The target is a Toxin from Campylobacterales; the sequence may cover only one domain of it: MEFVYDKKKNQILFEQRGLTFEQAIEIIAEEGVLLDFQHPNTEEYPNQKIMVISIDHYPHCIPYVMDGEKFILKTIFKDRRFKYLLEETDED
The starting binder is a nanobody, numbered sequentially along the chain: EVQLVESGGGLVQAGGSLRLSCAASGSISNILNTGWYRQAPGKQRVVVASINNIGYITYSNSVKGRFTISRDNAKNTVYLQMNSLKPEDTAVYYCWLRASIRTKYWGQGTQVTVSS

Predicted starting complex, target first:
């Protein structure tokens, strides 16, 4: 299992949003993913899936495609629609 | 209430093998990440291995190649296969399980003793 990404896109993400793919990969490894689902725009992105993770206590989406055992990460963006995933029920 | 129950510890000769199990009781709908840490007497606890919900696995350098972590989602159980055991592996081994961003459970621990 391997994560792959475009280094030029990674630099743009850092400059524009303060985010890096390395940061996201560390969270995926250490905390797991909150959701993993098919990209809803199947016409333009038929083979693309989306992972949702928490970065700095805020939900972020990571679109990706699979190439064999490689996860090719496309970008990272905040998505307020997934805030419910960070809400926890009271402890049992 | 979720409880983690470790088993499989014990006394073994150097070079031997043990298989630890950690079973989660109660209702768990999600396991984001799970794994093992160990603590030898008088030392700080250290991470041994972990496995997350997309199958990503980590090992500490001291156990890589000798230990194998796996999980059985149907049984909510995580395993640690420990081969080529050394006296330095002697410790109490604890499993842990992260059910959500804020909810993490720990086991009571199982003793592993490796004699030379």
């Amino acid at each position: 299992m391997e994560f792959v990404y475009d280094k030029k896109k990674n630099q743009i993400l850092f400059e524009q949003r303060g985010l890096t793919f390395e940061q996201a990969i560390e969270i995926i490894a250490e905390e797991g993913v909150l959701l993993d689902f098919q990209h809803p725009n199947t016409e333009e992105y038929p083979n693309q899936k989306i992972m949702v993770i928490s970065i700095d206590h805020y939900p972020h989406c990571i679109p990706y495609v699979m190439d064999g055992e490689k996860f090719i990460l496309k970008t990272i963006f905040k998505d307020r629609r997934f805030k419910y995933l960070l809400e926890e029920t009271d402890e049992d | 209430e979720v409880q983690l129950v470790e088993s499989g510890g014990g006394l073994v000769q150097a070079g031997g093998s043990l298989r630890l199990s950690c079973a989660a009781s109660g209702s768990i709908s999600n396991i984001l990440n799970t794994g093992w840490y160990r603590q030898a007497p008088g030392k700080q606890r250290v991470v041994v291995a972990s496995i997350n919900n997309i199958g990503y696995i980590t090992y500490s350098n001291s156990v890589k190649g000798r230990f194998t972590i796996s999980r059985d989602n149907a049984k909510n159980t995580v395993y640690l296969q420990m081969n080529s055991l050394k006296p330095e592996d002697t410790a109490v081994y604890y499993c842990w399980l992260r059910a959500s961003i804020r909810t993490k459970y720990w086991g009571q621990g199982t003793q592993v003793t490796v004699s030379s």
The structures and the verdicts on binding below are all computed predictions, with no laboratory measurement behind them.

The first variant was Ile54Leu, in CDR2. The binder's Ile54 sat in a greasy patch formed by the target's Ile28, Val33, Met51 and Phe71. For the Ile54Leu variant, the predicted binding affinity declined, and the starting design remained the running best. The model gave no reliable placement for Leu54, so its contacts are unknown. Leucine is as hydrophobic as isoleucine and about the same size; the different branching of its side chain may have suited the patch less well.

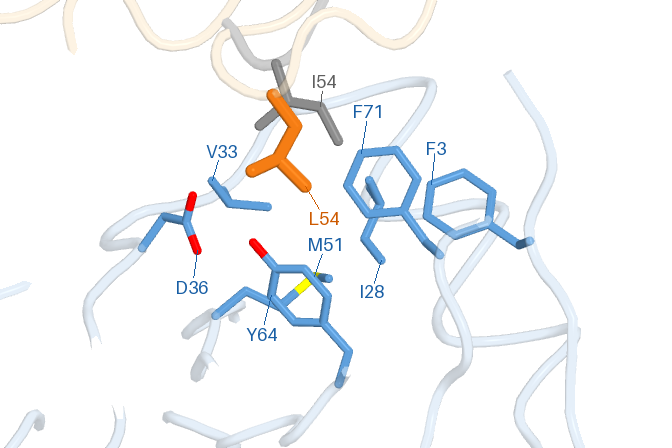
Close-up of Ile54Leu, with the old side chain in gray, the new one in orange and target residues including Ile28, Val33, Met51 and Phe71 in blue. In every panel, a dashed line is a polar contact in that particular model; some don't hold up in repeat predictions, and the text doesn't count them.

Next came Asn53Ser, one position earlier in CDR2. The side chain of Asn53 hydrogen-bonded to the backbone of the target's Val33. Once Asn53Ser was introduced, the modelled interaction between binder and target weakened, so Asn53 was kept. Ser53 had no dependable pose either. Serine can still hydrogen-bond, but it is shorter than asparagine, and it probably reached the Val33 backbone less well.

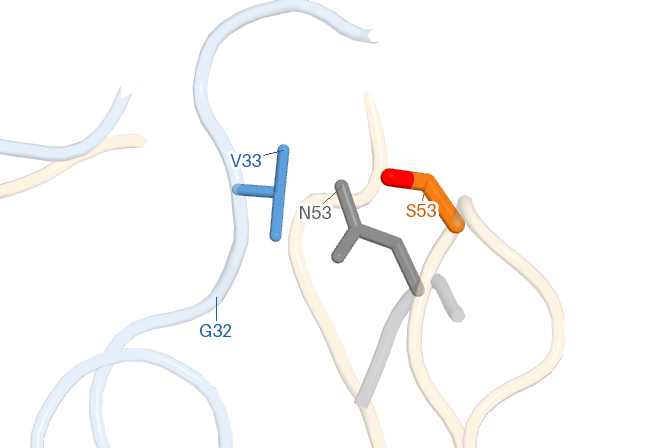
Close-up of Asn53Ser beside the target's Gly32 and Val33.

The next variant paired Leu32Thr in CDR1 with Asn52Asp in CDR2. Leu32 lightly touched the target's Glu31, Gly32, Val33 and Leu34, while the side chain of Asn52 hydrogen-bonded to the backbone of Ile28 and packed against Gly32. Versus the running best, Leu32Thr + Asn52Asp was predicted to bind worse, and neither substitution was kept. No trustworthy contacts were modelled for either new residue. Asp52 brought a negative charge towards a stretch of target that already holds Glu30 and Glu31, a likely handicap, but the pair can't be separated.

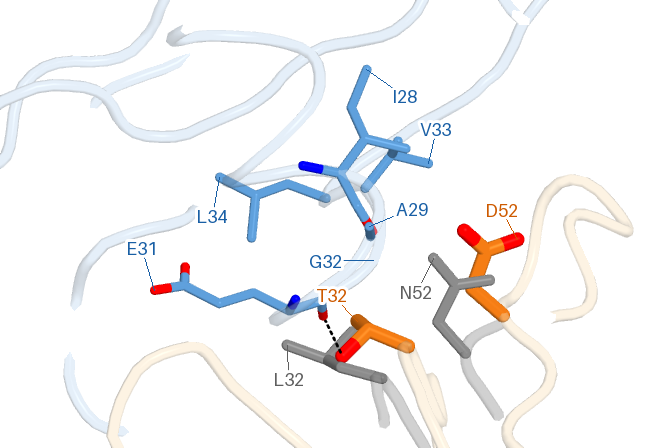
Close-up of Leu32Thr and Asn52Asp, with target residues including Ile28, Gly32, Val33 and Leu34.

Asn33Tyr was tried in CDR1. The Asn33 side chain hydrogen-bonded to the backbone of the target's Glu30. Asn33Tyr appeared detrimental to binding in the prediction, and the running best was unchanged. The position of Tyr33 could not be modelled with confidence. Tyrosine is much bulkier than asparagine, so crowding is a plausible cause, though no contact confirms it.

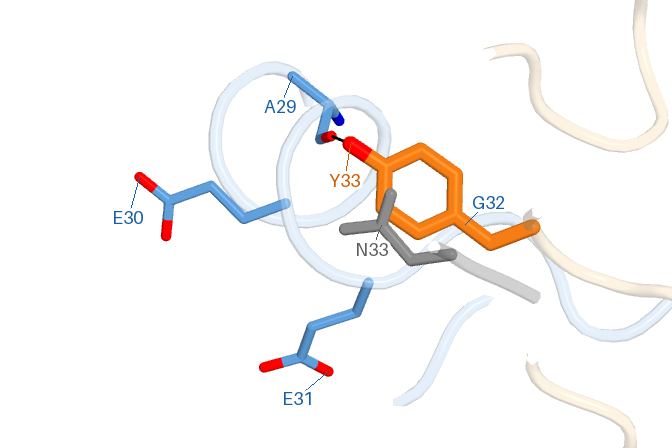
Close-up of Asn33Tyr near the target's Ala29, Glu30, Glu31 and Gly32.

Thr103Ser followed, in CDR3. At this stage Thr103 made no lasting contact with the target. When Thr103Ser was introduced, the predicted complex was no different, and the substitution was not carried forward. Ser103 made no lasting contact either. Trading one small hydroxyl residue for another, where neither engaged the target, probably left little to gain or lose.

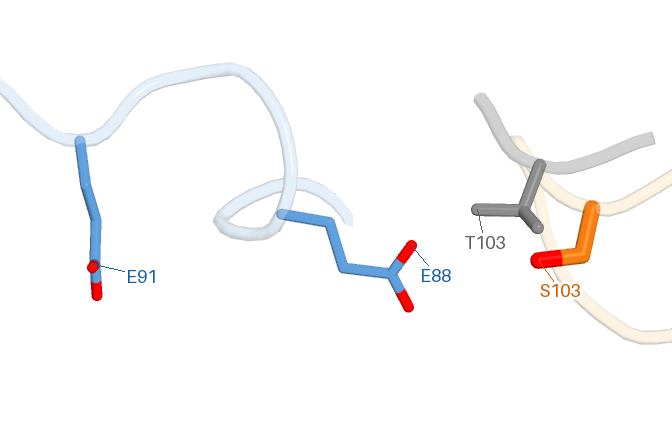
Close-up of Thr103Ser, with the target's Glu88 and Glu91.

Asn33Ser + Asn52Leu returned to two positions already described: Asn33, bonded to the Glu30 backbone, and Asn52, bonded to the Ile28 backbone and packed on Gly32. For this variant, the predicted affinity held steady, and the running best stayed as it was. Ser33 only grazed the target's Glu31, whereas Leu52 packed on Ile28 and Gly32. Elsewhere, the binder's Leu32 now packed on Val33 and its Ile57 on Met1, but the backbone hydrogen bond from Ile101 to Glu88 disappeared. The new hydrophobic packing may have offset the lost hydrogen bonds.

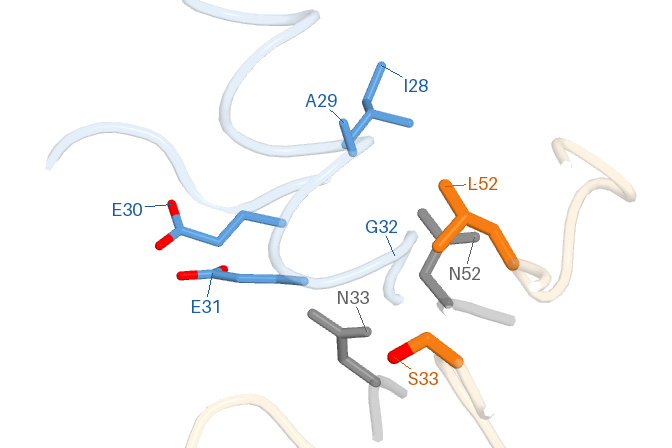
Close-up of Asn33Ser and Asn52Leu, with the target's Ile28, Glu30, Glu31 and Gly32 among the residues drawn.

Ser29Arg in CDR1 was then combined with Tyr56Met in CDR2. Ser29 had no lasting target contact; Tyr56 packed on the target's Met1, Phe3 and Ala29. Once Ser29Arg + Tyr56Met was introduced, the modelled interaction strengthened, and both substitutions were carried into a new running best. Arg29 came lightly against the target's Asp92, and Met56 packed on the same three residues as the tyrosine had. The gain came despite the loss of two hydrogen bonds to Glu88, from Ser100 and from the backbone of Ile101. A positive charge near an acidic tail is a reasonable explanation, but the trial doesn't show which substitution helped.

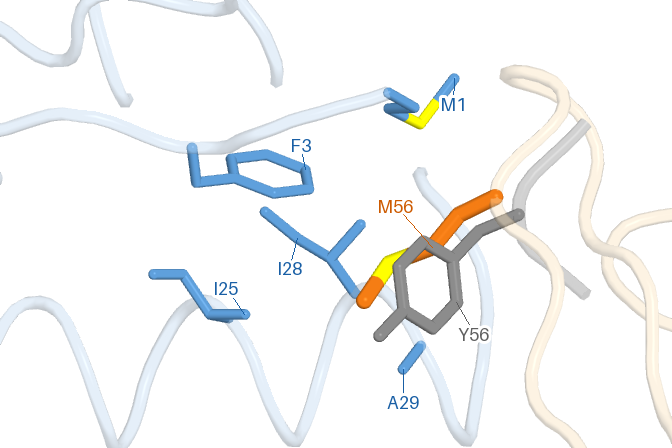
Close-up of Tyr56Met, with the target's Met1, Phe3 and Ala29 among the residues drawn.

Asn30Arg was made on that design. Asn30, in CDR1, had no lasting contact with the target. Versus the running best, Asn30Arg was predicted to bind better, and it was kept. Arg30 formed a salt bridge with the target's Glu88 and a side-chain hydrogen bond to the backbone of Leu34. Nearby, Leu32 packed on Leu34, Ala99 packed on Asp90, and Ser100 hydrogen-bonded to the Glu88 backbone. A hydrogen bond from Asn33 to the Ala29 backbone and packing of Ile101 on Leu86 were lost. As the only change, Arg30 can be credited with the predicted gain, probably through its charge pairing with Glu88.

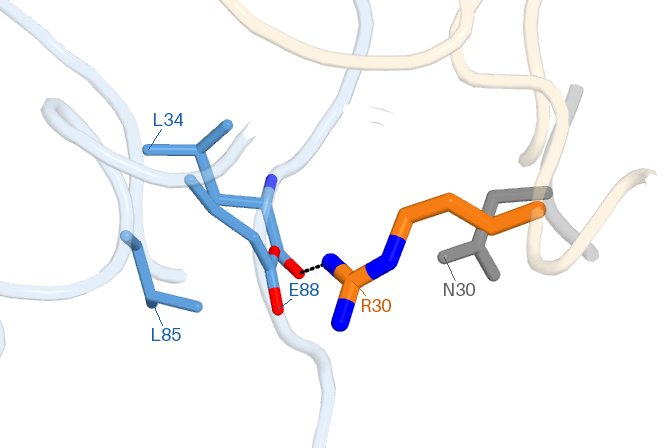
Close-up of Asn30Arg beside the target's Leu34, Leu85 and Glu88.

Asn33Gly + Ile54Thr came next. Asn33 now hydrogen-bonded to the Glu30 backbone and packed on Glu31; Ile54 packed on the target's Ile28, Val33 and Phe71. Asn33Gly + Ile54Thr appeared strongly detrimental to binding in the prediction, and neither was kept. Neither new residue had a dependable pose. Glycine has no side chain to make the Asn33 contacts, and threonine is more polar than isoleucine in a hydrophobic patch. Both probably hurt, in unknown proportion.

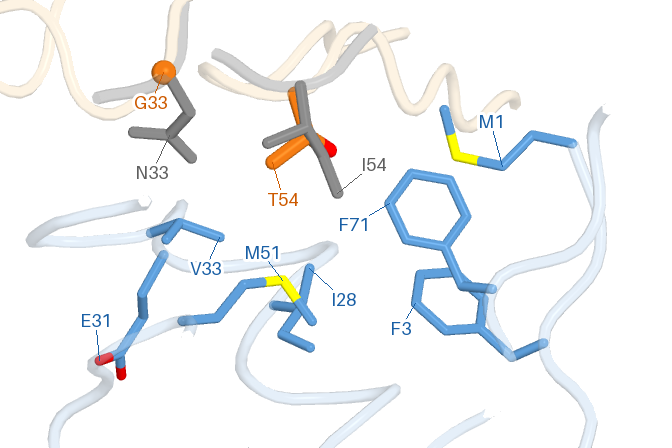
Close-up of Asn33Gly and Ile54Thr laid onto the earlier design's pose, with the target's Ile28, Glu31, Val33 and Phe71 among the residues drawn.

Asn33Thr was paired with Ser100Thr in CDR3. Asn33 had the contacts just described, and the Ser100 side chain hydrogen-bonded to the backbone of Glu88. When the pair was introduced, the predicted complex was tighter, and both substitutions joined the running best. Thr33 hydrogen-bonded to the backbones of Glu30 and Gly32 and packed on Glu30. Thr100 kept the bond to the Glu88 backbone and added packing on Glu88 and Thr89. Threonine pairs a hydroxyl with a methyl group, which may suit both sites, but the gain belongs to the pair.

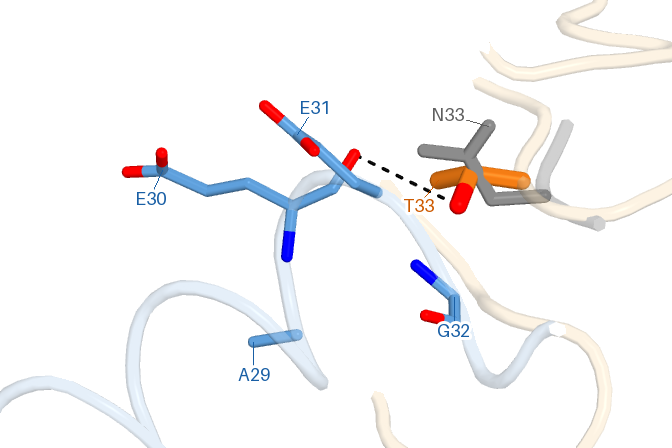
Close-up of Asn33Thr, with the target's Ala29, Glu30, Glu31 and Gly32.

Ile101Val was tested in CDR3. Ile101 packed on the target's Glu31, Leu34 and Ser54. For the Ile101Val variant, the predicted affinity held steady, and isoleucine stayed in the running best. Val101 packed on Leu34 and Leu86 instead. Both side chains are branched and hydrophobic, so the slightly smaller one was probably an adequate stand-in.

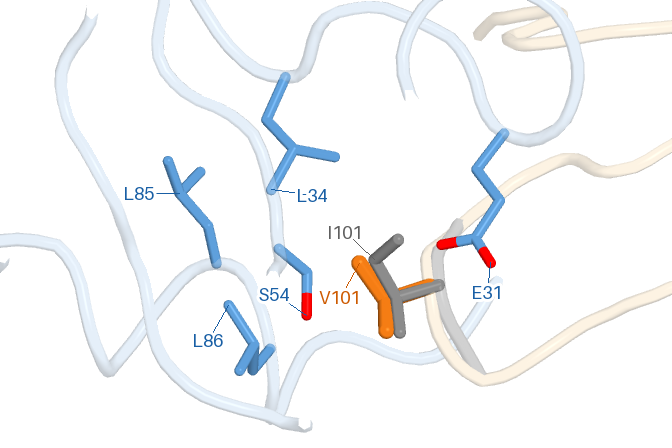
Close-up of Ile101Val, with the target's Glu31, Leu34, Ser54 and Leu86 among the residues drawn.

The next variant was Thr33Leu + Tyr105Arg. Thr33 hydrogen-bonded to the Glu30 and Gly32 backbones and packed on Glu30, while Tyr105, in CDR3, hydrogen-bonded to the target's Asp90 and packed on it. Once both were introduced, the modelled interaction weakened, and neither was carried forward. Leu33 packed on Glu30 and Glu31 but had no hydrogen bonds. Arg105 made a salt bridge with Asp90, and Thr103 gained packing on Thr89, while Arg98 lost its packing on Glu31. The new salt bridge evidently did not make up for the other changes; leucine's inability to hydrogen-bond through its side chain may be part of the reason.

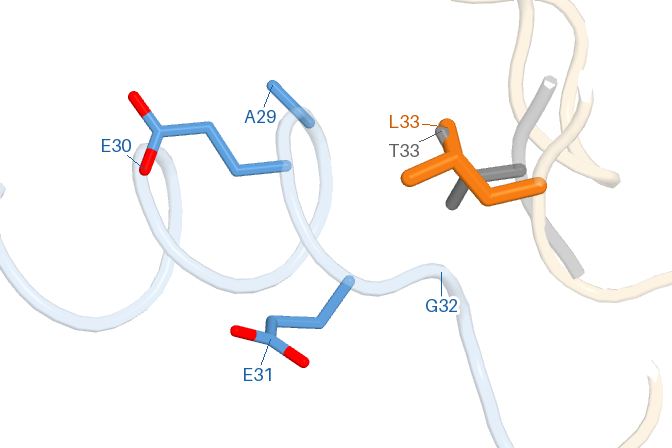
Close-up of Thr33Leu near the target's Glu30, Glu31 and Gly32.

Arg29Ser + Tyr105Lys followed. Arg29 now lightly touched the target's Thr89, Asp90 and Glu91, and Tyr105 held Asp90 as before. Versus the running best, the pair was predicted to bind worse, and it was dropped. Ser29 had no lasting contact. Lys105 packed on Asp90 and formed a salt bridge with it, but Ala99 no longer packed there. Removing the positive charge of Arg29 from an acidic stretch may have contributed, though the loss can't be divided between the two.

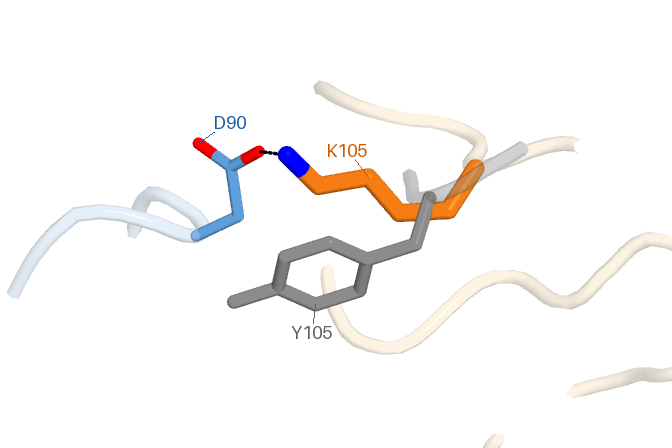
Close-up of Tyr105Lys beside the target's Asp90.

Arg29Tyr was combined with Ile101Val. Arg29 lay lightly along Thr89, Asp90 and Glu91, and Ile101 packed on Glu31, Leu34 and Ser54. Arg29Tyr + Ile101Val appeared detrimental to binding in the prediction, leaving the running best in place. Tyr29 found no lasting contact; Val101 packed on Leu34, Ser54 and Leu86. Three contacts vanished: the Arg30 salt bridge with Glu88, the packing of Ala99 on Asp90, and the Thr100 hydrogen bond to the Glu88 backbone. Since Ile101Val alone had been neutral, suspicion falls on Arg29Tyr, which removed a positive charge.

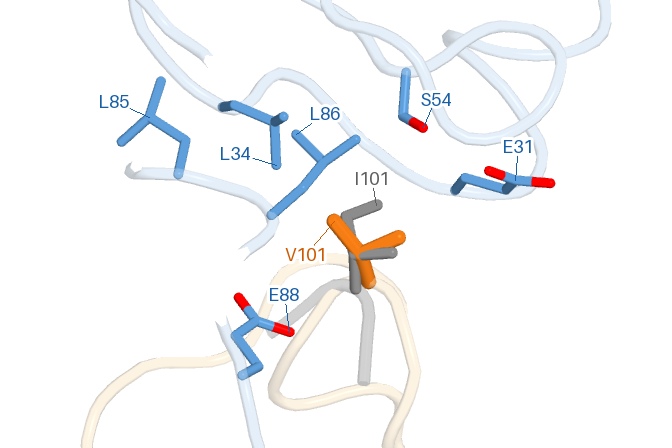
Close-up of Ile101Val from the paired variant, with the target's Leu34, Ser54, Leu86 and Glu88 among the residues drawn.

Asn53Arg + Tyr105Phe was tried next. Asn53 still hydrogen-bonded to the Val33 backbone, and Tyr105 hydrogen-bonded to and packed on Asp90. When the pair was introduced, the predicted complex was much weaker, and neither substitution was kept. No reliable pose emerged for either residue. Arginine is far larger than asparagine and may not have fitted the site, while phenylalanine lacks the hydroxyl of tyrosine; their shares are unknown.

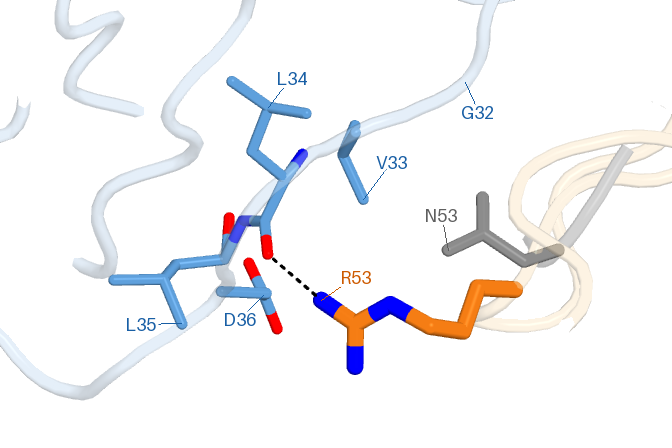
Close-up of Asn53Arg, with the target's Gly32, Val33 and Leu34 among the residues drawn.

Leu32Phe + Thr103Glu came after that. Leu32 packed on the target's Leu34. Thr103, idle in the starting design, now hydrogen-bonded to the Asp90 backbone and packed on Asp90. For this variant, the predicted affinity declined, and the running best was retained. Phe32 packed on Val33 and Leu34, but Glu103 had no lasting contact. Arg102 gained a hydrogen bond to the Leu86 backbone, while the Arg30 salt bridge, the Ala99 packing and the Thr100 hydrogen bond were all lost. Glutamate's negative charge near Asp90 is a likely cause, though Phe32 may have contributed.

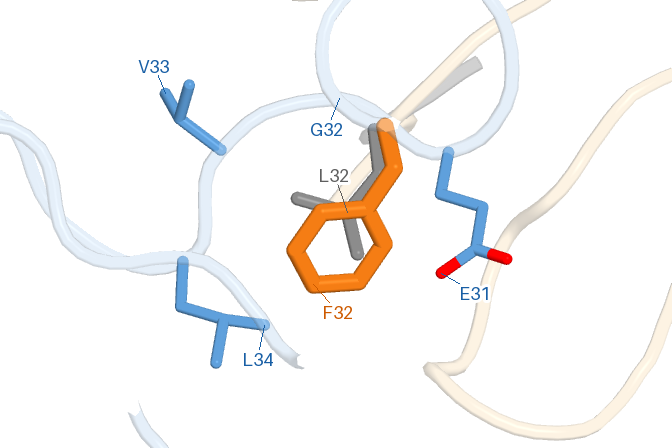
Close-up of Leu32Phe near the target's Glu31, Gly32, Val33 and Leu34.

Arg102Tyr + Tyr105Phe altered two CDR3 positions. Arg102 packed on the target's Leu86 and Glu87, formed a salt bridge with Glu87 and hydrogen-bonded to its backbone; Tyr105 held Asp90. Once the pair was introduced, the modelled interaction weakened, and both were rejected. Tyr102 kept only a hydrogen bond to the Leu86 backbone, and Phe105 packed on Asp90 without a hydrogen bond. Ala99 lost its packing on Asp90, and Thr100 lost its contacts with Glu88. Losing the charge pairing with Glu87 probably mattered, but the two substitutions were not tested apart.

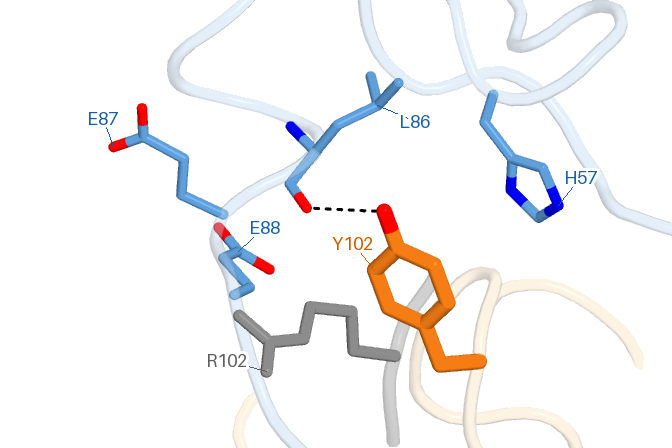
Close-up of Arg102Tyr, with the target's Leu86, Glu87 and Glu88 among the residues drawn.

Met56Val + Thr58Val changed CDR2. Met56 packed on the target's Met1, Phe3 and Ala29, and Thr58 lightly touched Ala29. Versus the running best, the pair was predicted to bind far worse, and it was not adopted. Val56 still packed on Phe3 and Ala29 but no longer on Met1; Val58 touched Ala29 as lightly as before, and Leu32 lost its packing on Leu34. Valine's shorter side chain probably accounts for the lost Met1 contact, but these changes look small beside so large a predicted drop.

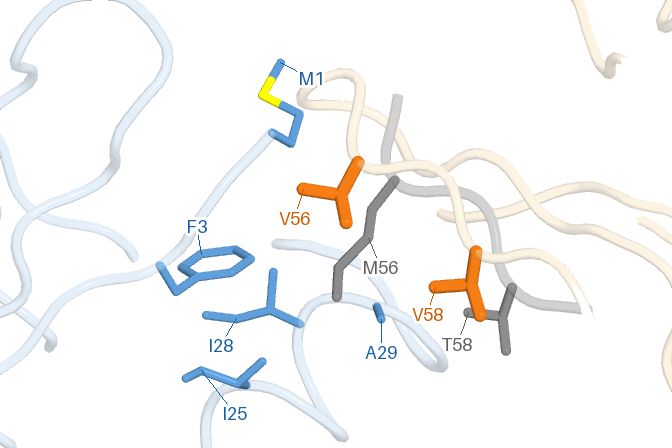
Close-up of Met56Val and Thr58Val, with the target's Met1, Phe3 and Ala29 among the residues drawn.

The overall best was therefore the design carrying Ser29Arg, Asn30Arg, Asn33Thr, Tyr56Met and Ser100Thr, predicted to bind far better than the starting nanobody: EVQLVESGGGLVQAGGSLRLSCAASGSIRRILTTGWYRQAPGKQRVVVASINNIGMITYSNSVKGRFTISRDNAKNTVYLQMNSLKPEDTAVYYCWLRATIRTKYWGQGTQVTVSS

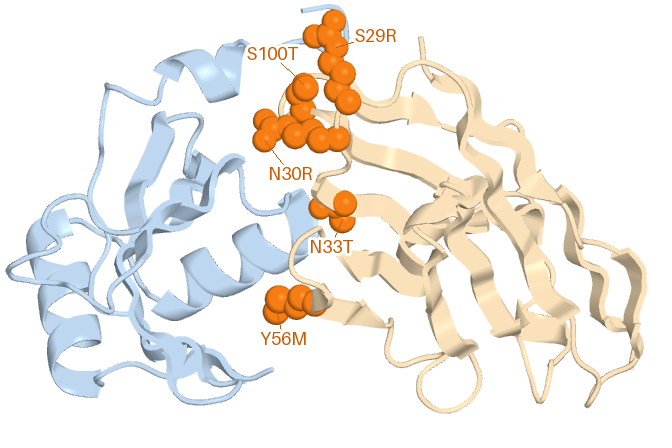
The whole final complex, with the target in pale blue, the binder in pale orange and the side chains that differ from the start as orange spheres.

For this target, the predictions favor positive charge facing its acidic residues. Arg30 has the clearest support, having been tested alone; Arg29 and Arg102 fit the same idea, though the evidence comes from paired substitutions. Charge alone is not enough: Arg or Lys at 105 gained a salt bridge with Asp90, yet both variants fell behind. Tyr105 is best kept, with the caution that it was never changed alone.

In CDR2, the predictions favor Ile54 in the hydrophobic patch and Asn53 at the Val33 backbone; even the mild changes to Leu54 and Ser53 cost binding. Met56 suits the site by Met1, Phe3 and Ala29, and shortening it to valine is best avoided, though both results came from pairs. Position 52 seems more tolerant, since leucine there was neutral alongside Ser33.

Position 33 calls for a small side chain that can hydrogen-bond, with threonine the best seen, while tyrosine is best avoided and glycine and leucine look unpromising. Thr100 is a sensible partner for the Glu88 backbone. Leu32 is worth keeping, if less certainly, and position 101 accepts either isoleucine or valine. Near Asp90, Thr103 is a safer choice than a negatively charged residue.